User: The target is a hemerythrin HHE cation binding domain-containing protein from Alphaproteobacteria: MRGGERLQSGSAWEGGSRPDGGISKIGDACRSCLEQAIRKFETNHGRILTACEELEGLADGLPALPTNGSHLRLARRMGALLRDVHAEEEREILPVFASALGEEAVRDSVATLTEEHRTDEAFADEVCEVLMEWIAGERHHDAATLGYMLRGLFDNLRRHTARERDQLIGPACRRLASG

The starting binder is a nanobody: QVQLQESGGGLVQAGGSLRLSCAASGGNFDDLRMAWFRQAPGKAREFAAGISEDDGSTDYEDSVKGRFTISRDNAKNTMYLQMNSLKPEDTAVYYCAAFFKYRDPYTGKYTVKLYWGKGTQVTVSS

The two are predicted to dock like this:
């Protein structure tokens, strides 16, 4: 574990005047880091959920393609978007949550979420490959197939972000509110 | 590889019920996102109902909501579509579809592929 806060909420200081190595609260610097990590998480969720709205609009309009060009942006950039978001989460955000909430307490959640990052990236690649073929006029898949693929992708991404909120952001916010 | 086999289609009177089954083999059924599509004569194939692989959440096309129920039995590797209050406009070939997730044991990379069944005919007479 990083030398994260080994201190839990400390009862010795609240019940007496004596410091000890008991449970401690998140210090001001650790609180600031966690709050920043929450904001980064939420900013990334916004980027993902905006893409989900575009995927849904694309699926709803098939066989017609959007006039605003969102299908082109999705086909070219969805994979990079997911990989950028997932890399930042794994490298910079999740470790802060693990330190603040306890490594053992979040270990299974982090492992499951990280595996979902890989499978969602692979799914996005497949969906975007088919979408690229559709855009190019190579209609190897009918509109029902592409639409189902698009819906599967945005459903997975929405569910993933909801799980991150429920398992990590929510607990972190409650920890910050209670000290 | 994943194979999907539909069964349970047939001829039924309007107002009647049928239960379709889709047996899956060749993959980990618990990891499959699955759906039923249908194709009426002279029409494009359309989504009817879907069920997620993780929490079993369901989604329905508006014209079948409240009449059709999708479910899965992971112990039997089978997805079902219970169709009640059938109407002549429900007449179609019904197709099972599934996403299969494969992890390459050499590279560790995931691949996600869509598979279709061959379809089963449902005919609703007036």
């Amino acid at each position: 574990m990083r030398g994260g806060e080994r201190l839990q909420s400390g009862s010795a200081w609240e019940g007496g005047s004596r410091p000890d190595g008991g449970i401690s609260k998140i210090g001001d610097a650790c609180r600031s880091c966690l709050e920043q990590a929450i904001r980064k998480f939420e900013t990334n969720h916004g980027r993902i959920l905006t893409a989900c709205e575009e995927l849904e609009g694309l699926a709803d309009g098939l066989p017609a393609l959007p006039t605003n060009g969102s299908h082109l942006r999705l086909a070219r950039r969805m994979g990079a978007l997911l990989r950028d978001v997932h890399a930042e989460e794994e490298r910079e955000i999740l470790p802060v949550f693990a330190s603040a909430l306890g490594e053992e307490a979040v270990r299974d959640s982090v492992a499951t979420l990280t595996e979902e990052h890989r499978t969602d990236e692979a799914f996005a690649d497949e969906v975007c490959e088919v979408l690229m073929e559709w855009i190019a006029g190579e209609r190897h898949h009918d509109a029902a197939t592409l639409g189902y693929m698009l819906r599967g992708l945005f459903d997975n991404l929405r569910r993933h972000t909801a799980r991150e909120r429920d398992q990590l952001i929510g607990p972190a916010c409650r920890r910050l509110a209670s000290g | 590889q994943v194979q999907l086999q539909e069964s349970g289609g047939g001829l039924v009177q309007a107002g009647g019920s049928l239960r379709l089954s889709c047996a899956a083999s060749g993959g980990n059924f618990d990891d499959l996102r699955m759906a039923w599509f249908r194709q009426a004569p002279g029409k494009a194939r359309e989504f009817a109902a879907g069920i997620s692989e993780d929490d079993g959440s369901t989604d329905y096309e508006d014209s079948v909501k409240g009449r059709f129920t999708i479910s899965r039995d992971n112990a039997k590797n089978t997805m079902y579509l219970q169709m009640n209050s059938l109407k002549p406009e429900d007449t179609a070939v019904y197709y099972c579809a599934a996403f299969f997730k494969y992890r390459d044991p050499y590279t560790g990379k995931y691949t996600v592929k869509l598979y279709w069944g061959k379809g089963t005919q449902v005919t609703v007479s007036s």

Where do they meet?

Reply: On a mostly helical face of the target. The binder's CDR1, CDR3 and framework surround target Y148, CDR3 extends across target F123 toward E115, and acidic CDR2 residues pair with target R159 and R163. Numbering is sequential along each chain, not an antibody scheme. All structures and binding effects here are computed predictions, not measurements.

User: Each round mutates the parent, the best design so far. What does D30R in CDR1 do?

Reply: It is predicted to bind much more tightly and becomes the parent. Neither side chain keeps a contact with the target. Elsewhere, binder K113 settles against target E126, while binder D55 loses its salt bridge to target R159. These shifts do not explain so large a gain.

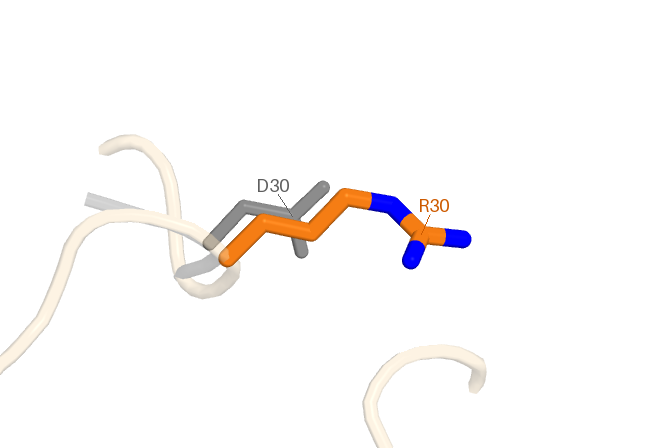
D30R, with the old side chain gray and the new one orange; target residues, blue in close-ups, are too distant to appear here. The close-ups each come from a single predicted structure, whose polar contacts are dashed; some don't hold up in repeat predictions, and the text doesn't count them.

User: What about R33N in CDR1, with Y110S and L114V in CDR3?

Reply: Predicted binding is greatly reduced, and the binder cannot be placed reliably. In the parent, R33 pairs with target D155, Y110 hydrogen-bonds to target E115, and L114 rests on target T145, Y148 and M149. The smaller replacements may fall short of these partners, but their effects cannot be separated.

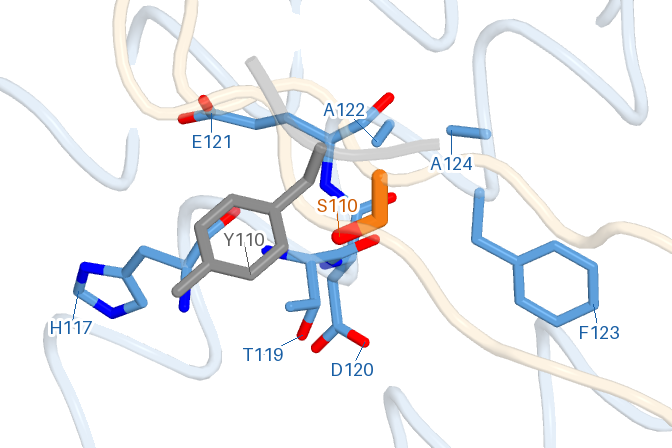
Y110S laid onto the parent's pose, near target T119, A122 and F123.

User: And F99L in CDR3?

Reply: It is predicted to bind more weakly. The phenylalanine lies against target F123, Y148 and M149, whereas leucine loses F123, which may account for the cost. Binder W116 also loses its hydrogen bond to target T145.

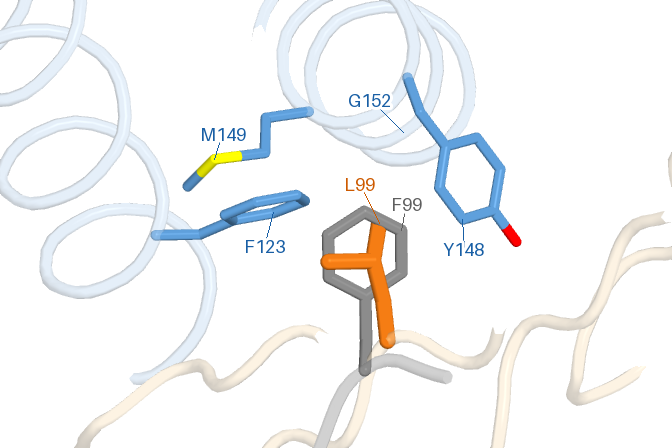
F99L beside target F123, Y148 and M149.

User: How does S52E in CDR2 fare with Y110I and K113R in CDR3?

Reply: The combination is predicted to be severely damaging, with no dependable structure. It removes the binder hydroxyls of S52 and Y110, residues that hydrogen-bond to target R159 and E115, and alters the side chain touching target E126. No single mutation can be blamed.

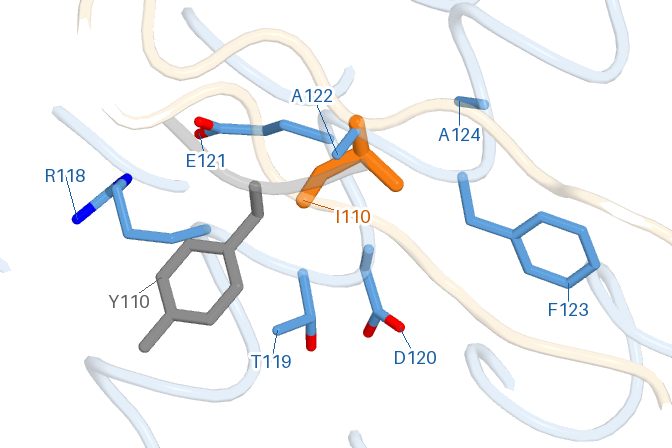
Y110I overlaid on the parent's pose, near target R118, T119 and F123.

User: What if R33N, D54E and F99R change all three CDRs?

Reply: Predicted binding is about unchanged, so the parent stays. Binder N33 gives up arginine's links to target D155 and N156 and hydrogen-bonds to Y148, as does binder R99. Binder E54 still touches target R159 but loses the salt bridges to R159 and R163. The new bonds around target Y148 may offset the losses.

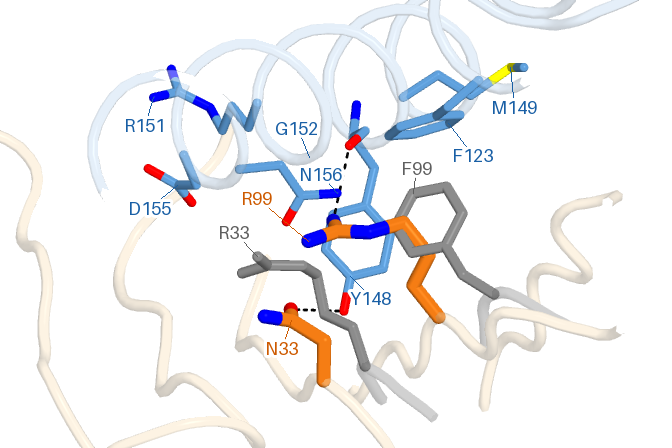
F99R and R33N among target F123, Y148, D155 and N156.

User: What does R33T do alone?

Reply: It is predicted to impair binding sharply, leaving the binder's placement uncertain. The parent's arginine lies along target Y148 and G152, forms a salt bridge with D155 and hydrogen-bonds to N156. Short, neutral threonine probably cannot reproduce that reach or charge pairing.

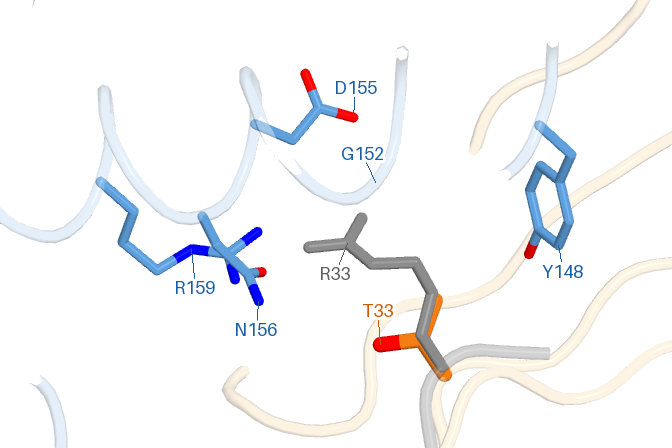
R33T laid onto the parent's pose, facing target Y148, D155 and N156.

User: And R33N with E53M in CDR2?

Reply: This variant is far less likely to bind, by the model, and has no reliable pose. Both mutations remove charges that form salt bridges in the parent, R33 with target D155 and E53 with target R159. The earlier tolerance of R33N may depend on the mutations that accompany it.

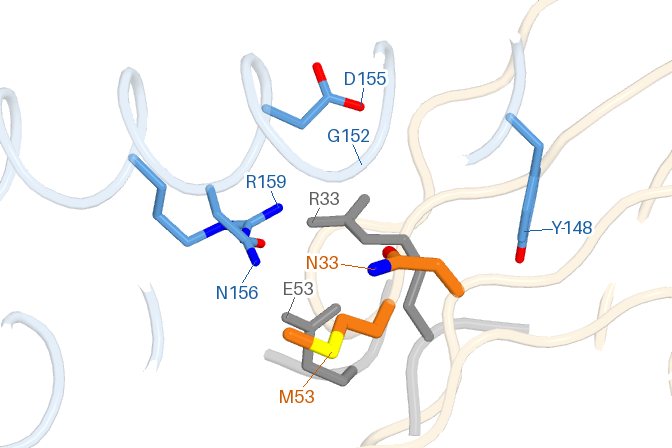
R33N and E53M with target D155, N156 and R159.

User: What happens with L114I in CDR3?

Reply: It is predicted to bind much more weakly. Leucine touches target T145, Y148 and M149, but isoleucine keeps only M149. The hydrogen bonds from binder R33 to target N156 and binder Y110 to target E115 also disappear. The side chains are equal in size, so branching nearer the backbone probably spoils the fit.

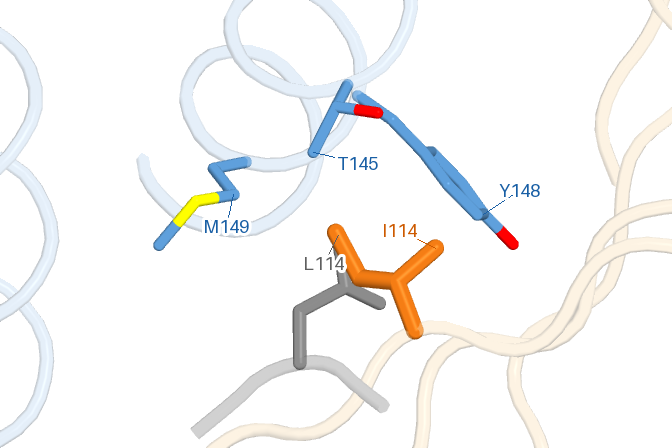
L114I beside target T145, Y148 and M149.

User: How about A97P, F99Y and Y110S, all in CDR3?

Reply: Together they are predicted to impair binding greatly. Binder P97 still touches target Y148, and binder Y99 keeps its packing while adding hydrogen bonds to the target backbone. However, binder S110 retains only target R118, losing E115 and T119, and binder R33 comes away from target Y148 and G152. Added hydrogen bonds need not mean a better interface.

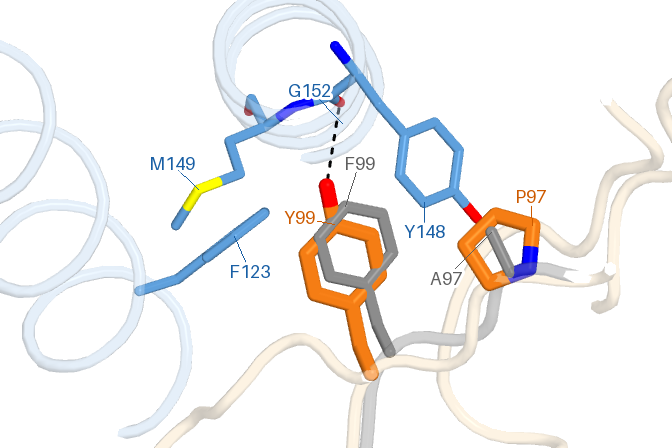
F99Y and A97P near target F123, Y148 and M149.

User: And S52A with F99P?

Reply: Predicted binding is sharply reduced, and no trustworthy complex emerges. Alanine cannot make serine's hydrogen bond to target R159. Proline removes the ring that meets target F123, Y148 and M149, and it constrains the CDR3 backbone. Either mutation could contribute.

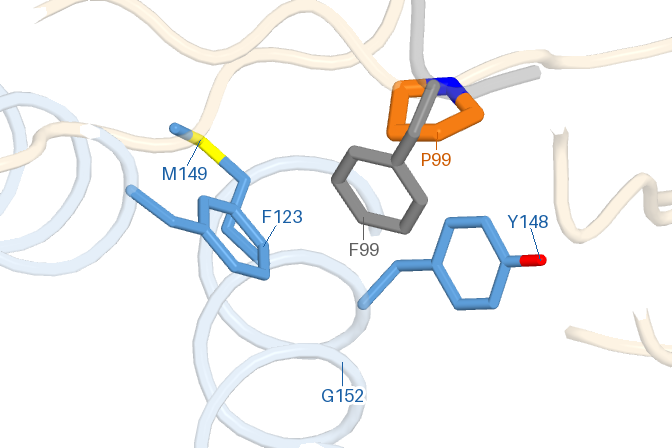
F99P superimposed on the parent's pose, by target F123, Y148 and M149.

User: What do S52N and E53W do in CDR2?

Reply: They are predicted to improve binding, and both join D30R in the parent. Binder N52 rests against target R159 without serine's hydrogen bond, while W53 loses glutamate's salt bridge and finds no lasting partner. The benefit may be indirect: binder D55 regains its salt bridge to target R159, binder F47 meets target Y148, and binder K101 hydrogen-bonds to target T119.

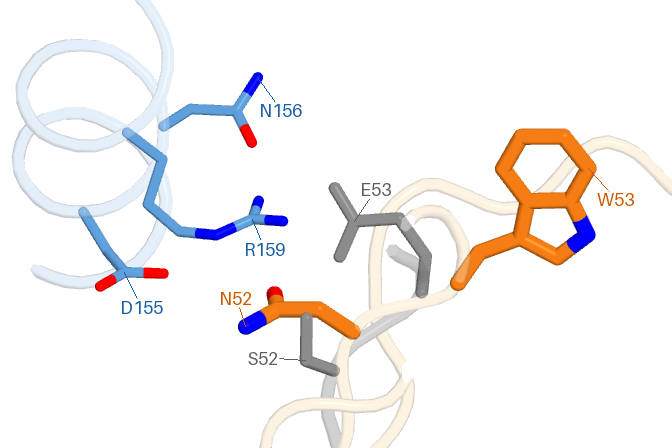
S52N and E53W near target D155, N156 and R159.

User: What about Y110N on that parent?

Reply: It is less likely to bind, by the model. Here the tyrosine lies against target R118, whereas asparagine only grazes R118 and A122. A broad ring seems to cover this stretch of helix better than a small amide.

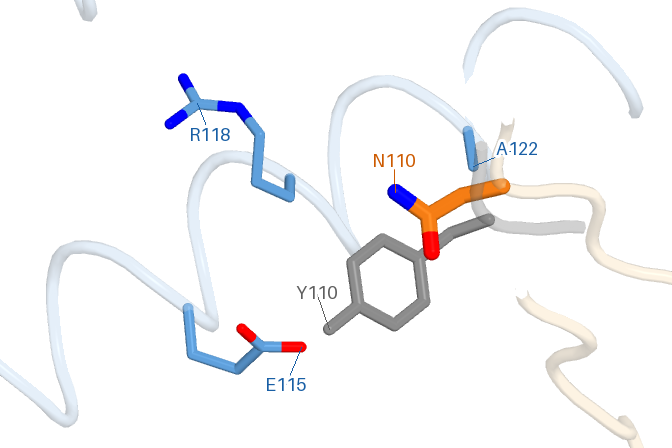
Y110N beside target E115, R118 and A122.

User: And F99T?

Reply: This mutation is predicted to be highly damaging, and the binding pose is unresolved. The parent's F99 sits among target F123, Y148, M149 and G152. Threonine is probably too small and polar for that largely hydrophobic patch.

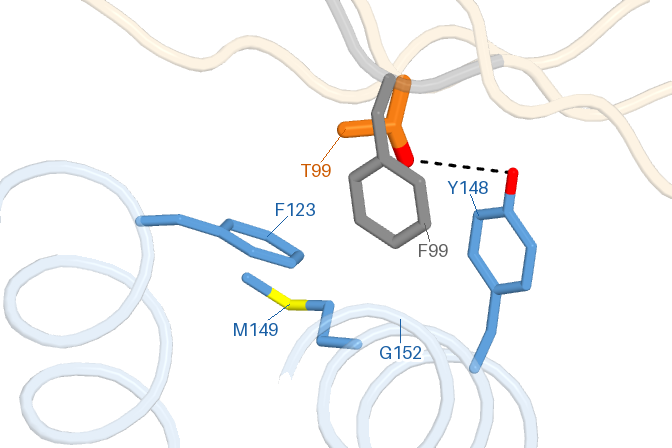
F99T with target F123, Y148, M149 and G152.

User: What comes of A35L in CDR1, D54Y in CDR2 and K101M in CDR3?

Reply: The variant is predicted to bind far more weakly, with no convincing pose. Leucine may crowd target Y148, which the parent's small A35 already touches. The other mutations remove charges that pair binder D54 with target R159 and R163, and binder K101 with target E115. This round does not separate those explanations.

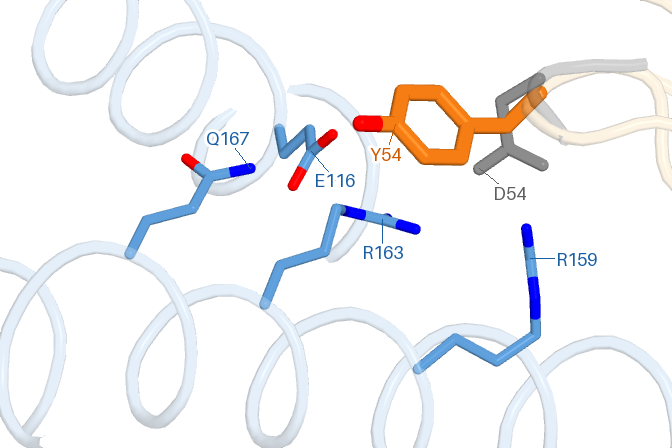
D54Y laid onto the parent's pose, near target E116, R159 and R163.

User: And D54E, F99I and K101R?

Reply: Predicted binding is improved, and all three pass into the parent. Binder R101 preserves lysine's salt bridge to target E115 and hydrogen bond to T119. Binder I99 keeps target F123 and Y148 but loses M149 and G152. Binder E54 loses aspartate's salt bridges and stays near the like-charged target E116. Gains elsewhere may compensate: binder S57 hydrogen-bonds to target R159, and binder A97 and Y110 touch target Y148 and E115, respectively. No one mutation can take the credit.

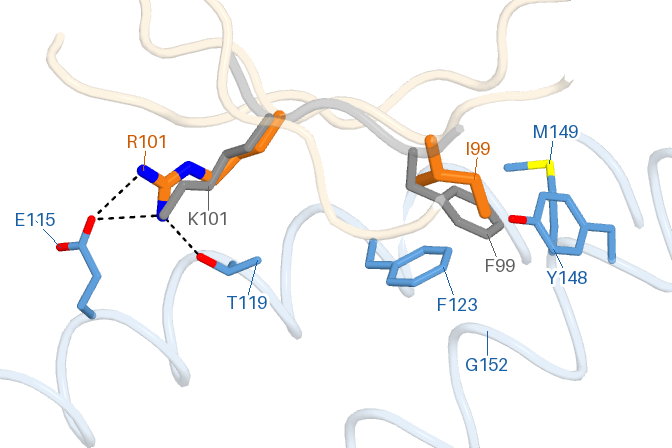
F99I and K101R among target E115, T119, F123 and Y148.

User: What does R33S do here?

Reply: It is predicted to impair binding severely. Serine makes a backbone hydrogen bond to target Y148 but loses arginine's contacts with G152, D155 and N156, presumably because it is short and uncharged.

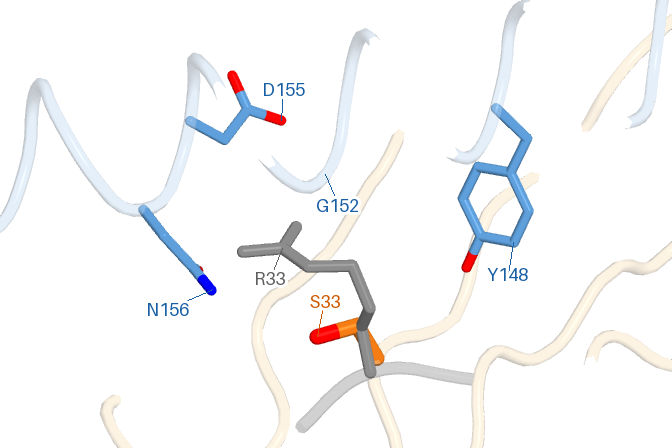
R33S facing target Y148, G152, D155 and N156.

User: What if R33S comes with N28T, also in CDR1?

Reply: Predicted binding is reduced against the parent, though less than with R33S alone. Binder S33 again loses target D155 and N156, but adds packing and a side-chain hydrogen bond to Y148, which may soften the loss. Binder position 28 has no stable target contact either way, so its role is unclear.

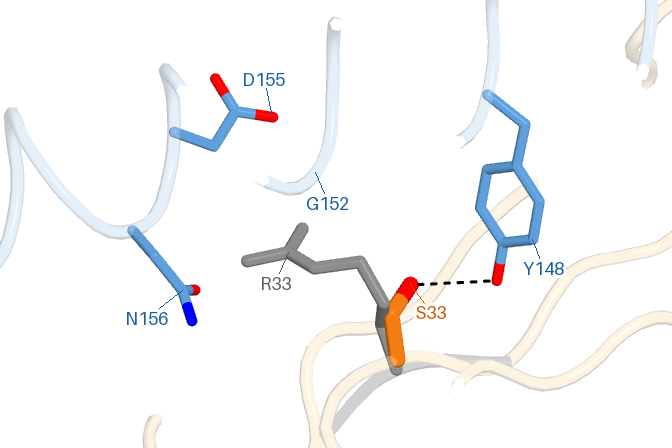
R33S in the paired variant, near target Y148, D155 and N156.

User: And R33P?

Reply: The model makes it much less likely to bind. Proline merely brushes target Y148, and arginine's links to D155 and N156 vanish. Binder W53 gains contacts with target F123, G152 and N156, but binder R101 loses its salt bridge to target E115, suggesting a rearrangement that fails to compensate.

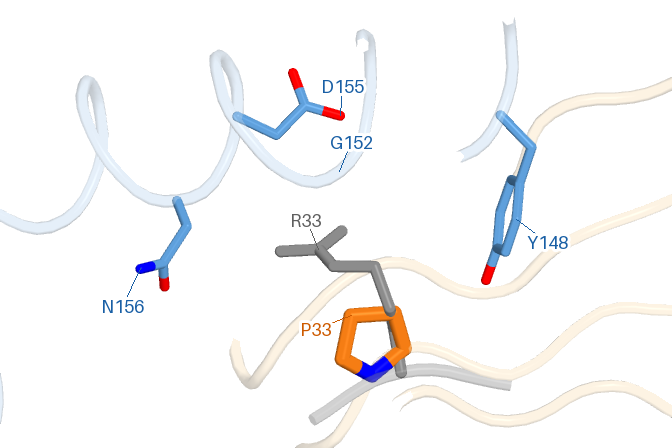
R33P beside target Y148, G152, D155 and N156.

User: Which design is best overall?

Reply: The one carrying D30R, S52N, E53W, D54E, F99I and K101R. Its interface is confidently modelled, and it is predicted to bind much more tightly than the start: QVQLQESGGGLVQAGGSLRLSCAASGGNFRDLRMAWFRQAPGKAREFAAGINWEDGSTDYEDSVKGRFTISRDNAKNTMYLQMNSLKPEDTAVYYCAAIFRYRDPYTGKYTVKLYWGKGTQVTVSS

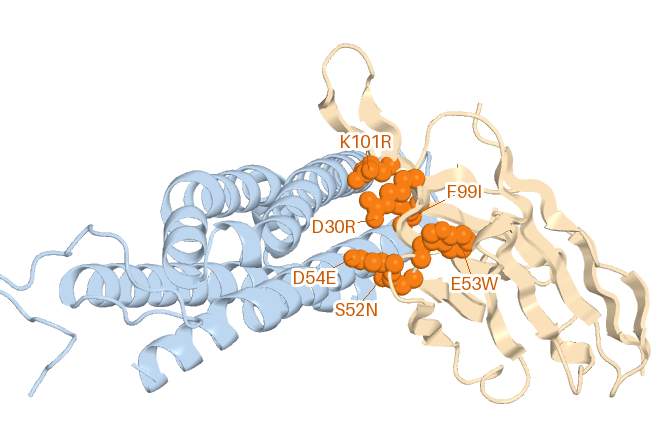
The final complex, with the target pale blue, the binder pale orange and side chains that differ from the start as orange spheres.

User: What does this target want from a binder?

Reply: The predictions favor a closely fitted hydrophobic center. Binder A35, F37, A97, I99 and L114 surround target Y148, binder I99 and V112 cover target F123, and binder W116 meets target T145. Leucine is favored over isoleucine at binder position 114. Position 99 suits phenylalanine or, alongside D54E and K101R, isoleucine, while leucine or threonine alone is predicted to be damaging.

Around that center, they favor long, charged side chains facing opposite charges: binder R33, R45 and R101 reach target D155, D142 and E115, respectively. Binder D55 and S57 offer target R159 an acid and a hydroxyl, and the ring of binder Y110 covers target R118. D30R and the S52N and E53W pair are also predicted to be advantageous, though their own contacts do not show why.

The predictions argue against shrinking binder Y110 or shortening binder R33, whose replacement is tolerated only in the combination of R33N, D54E and F99R.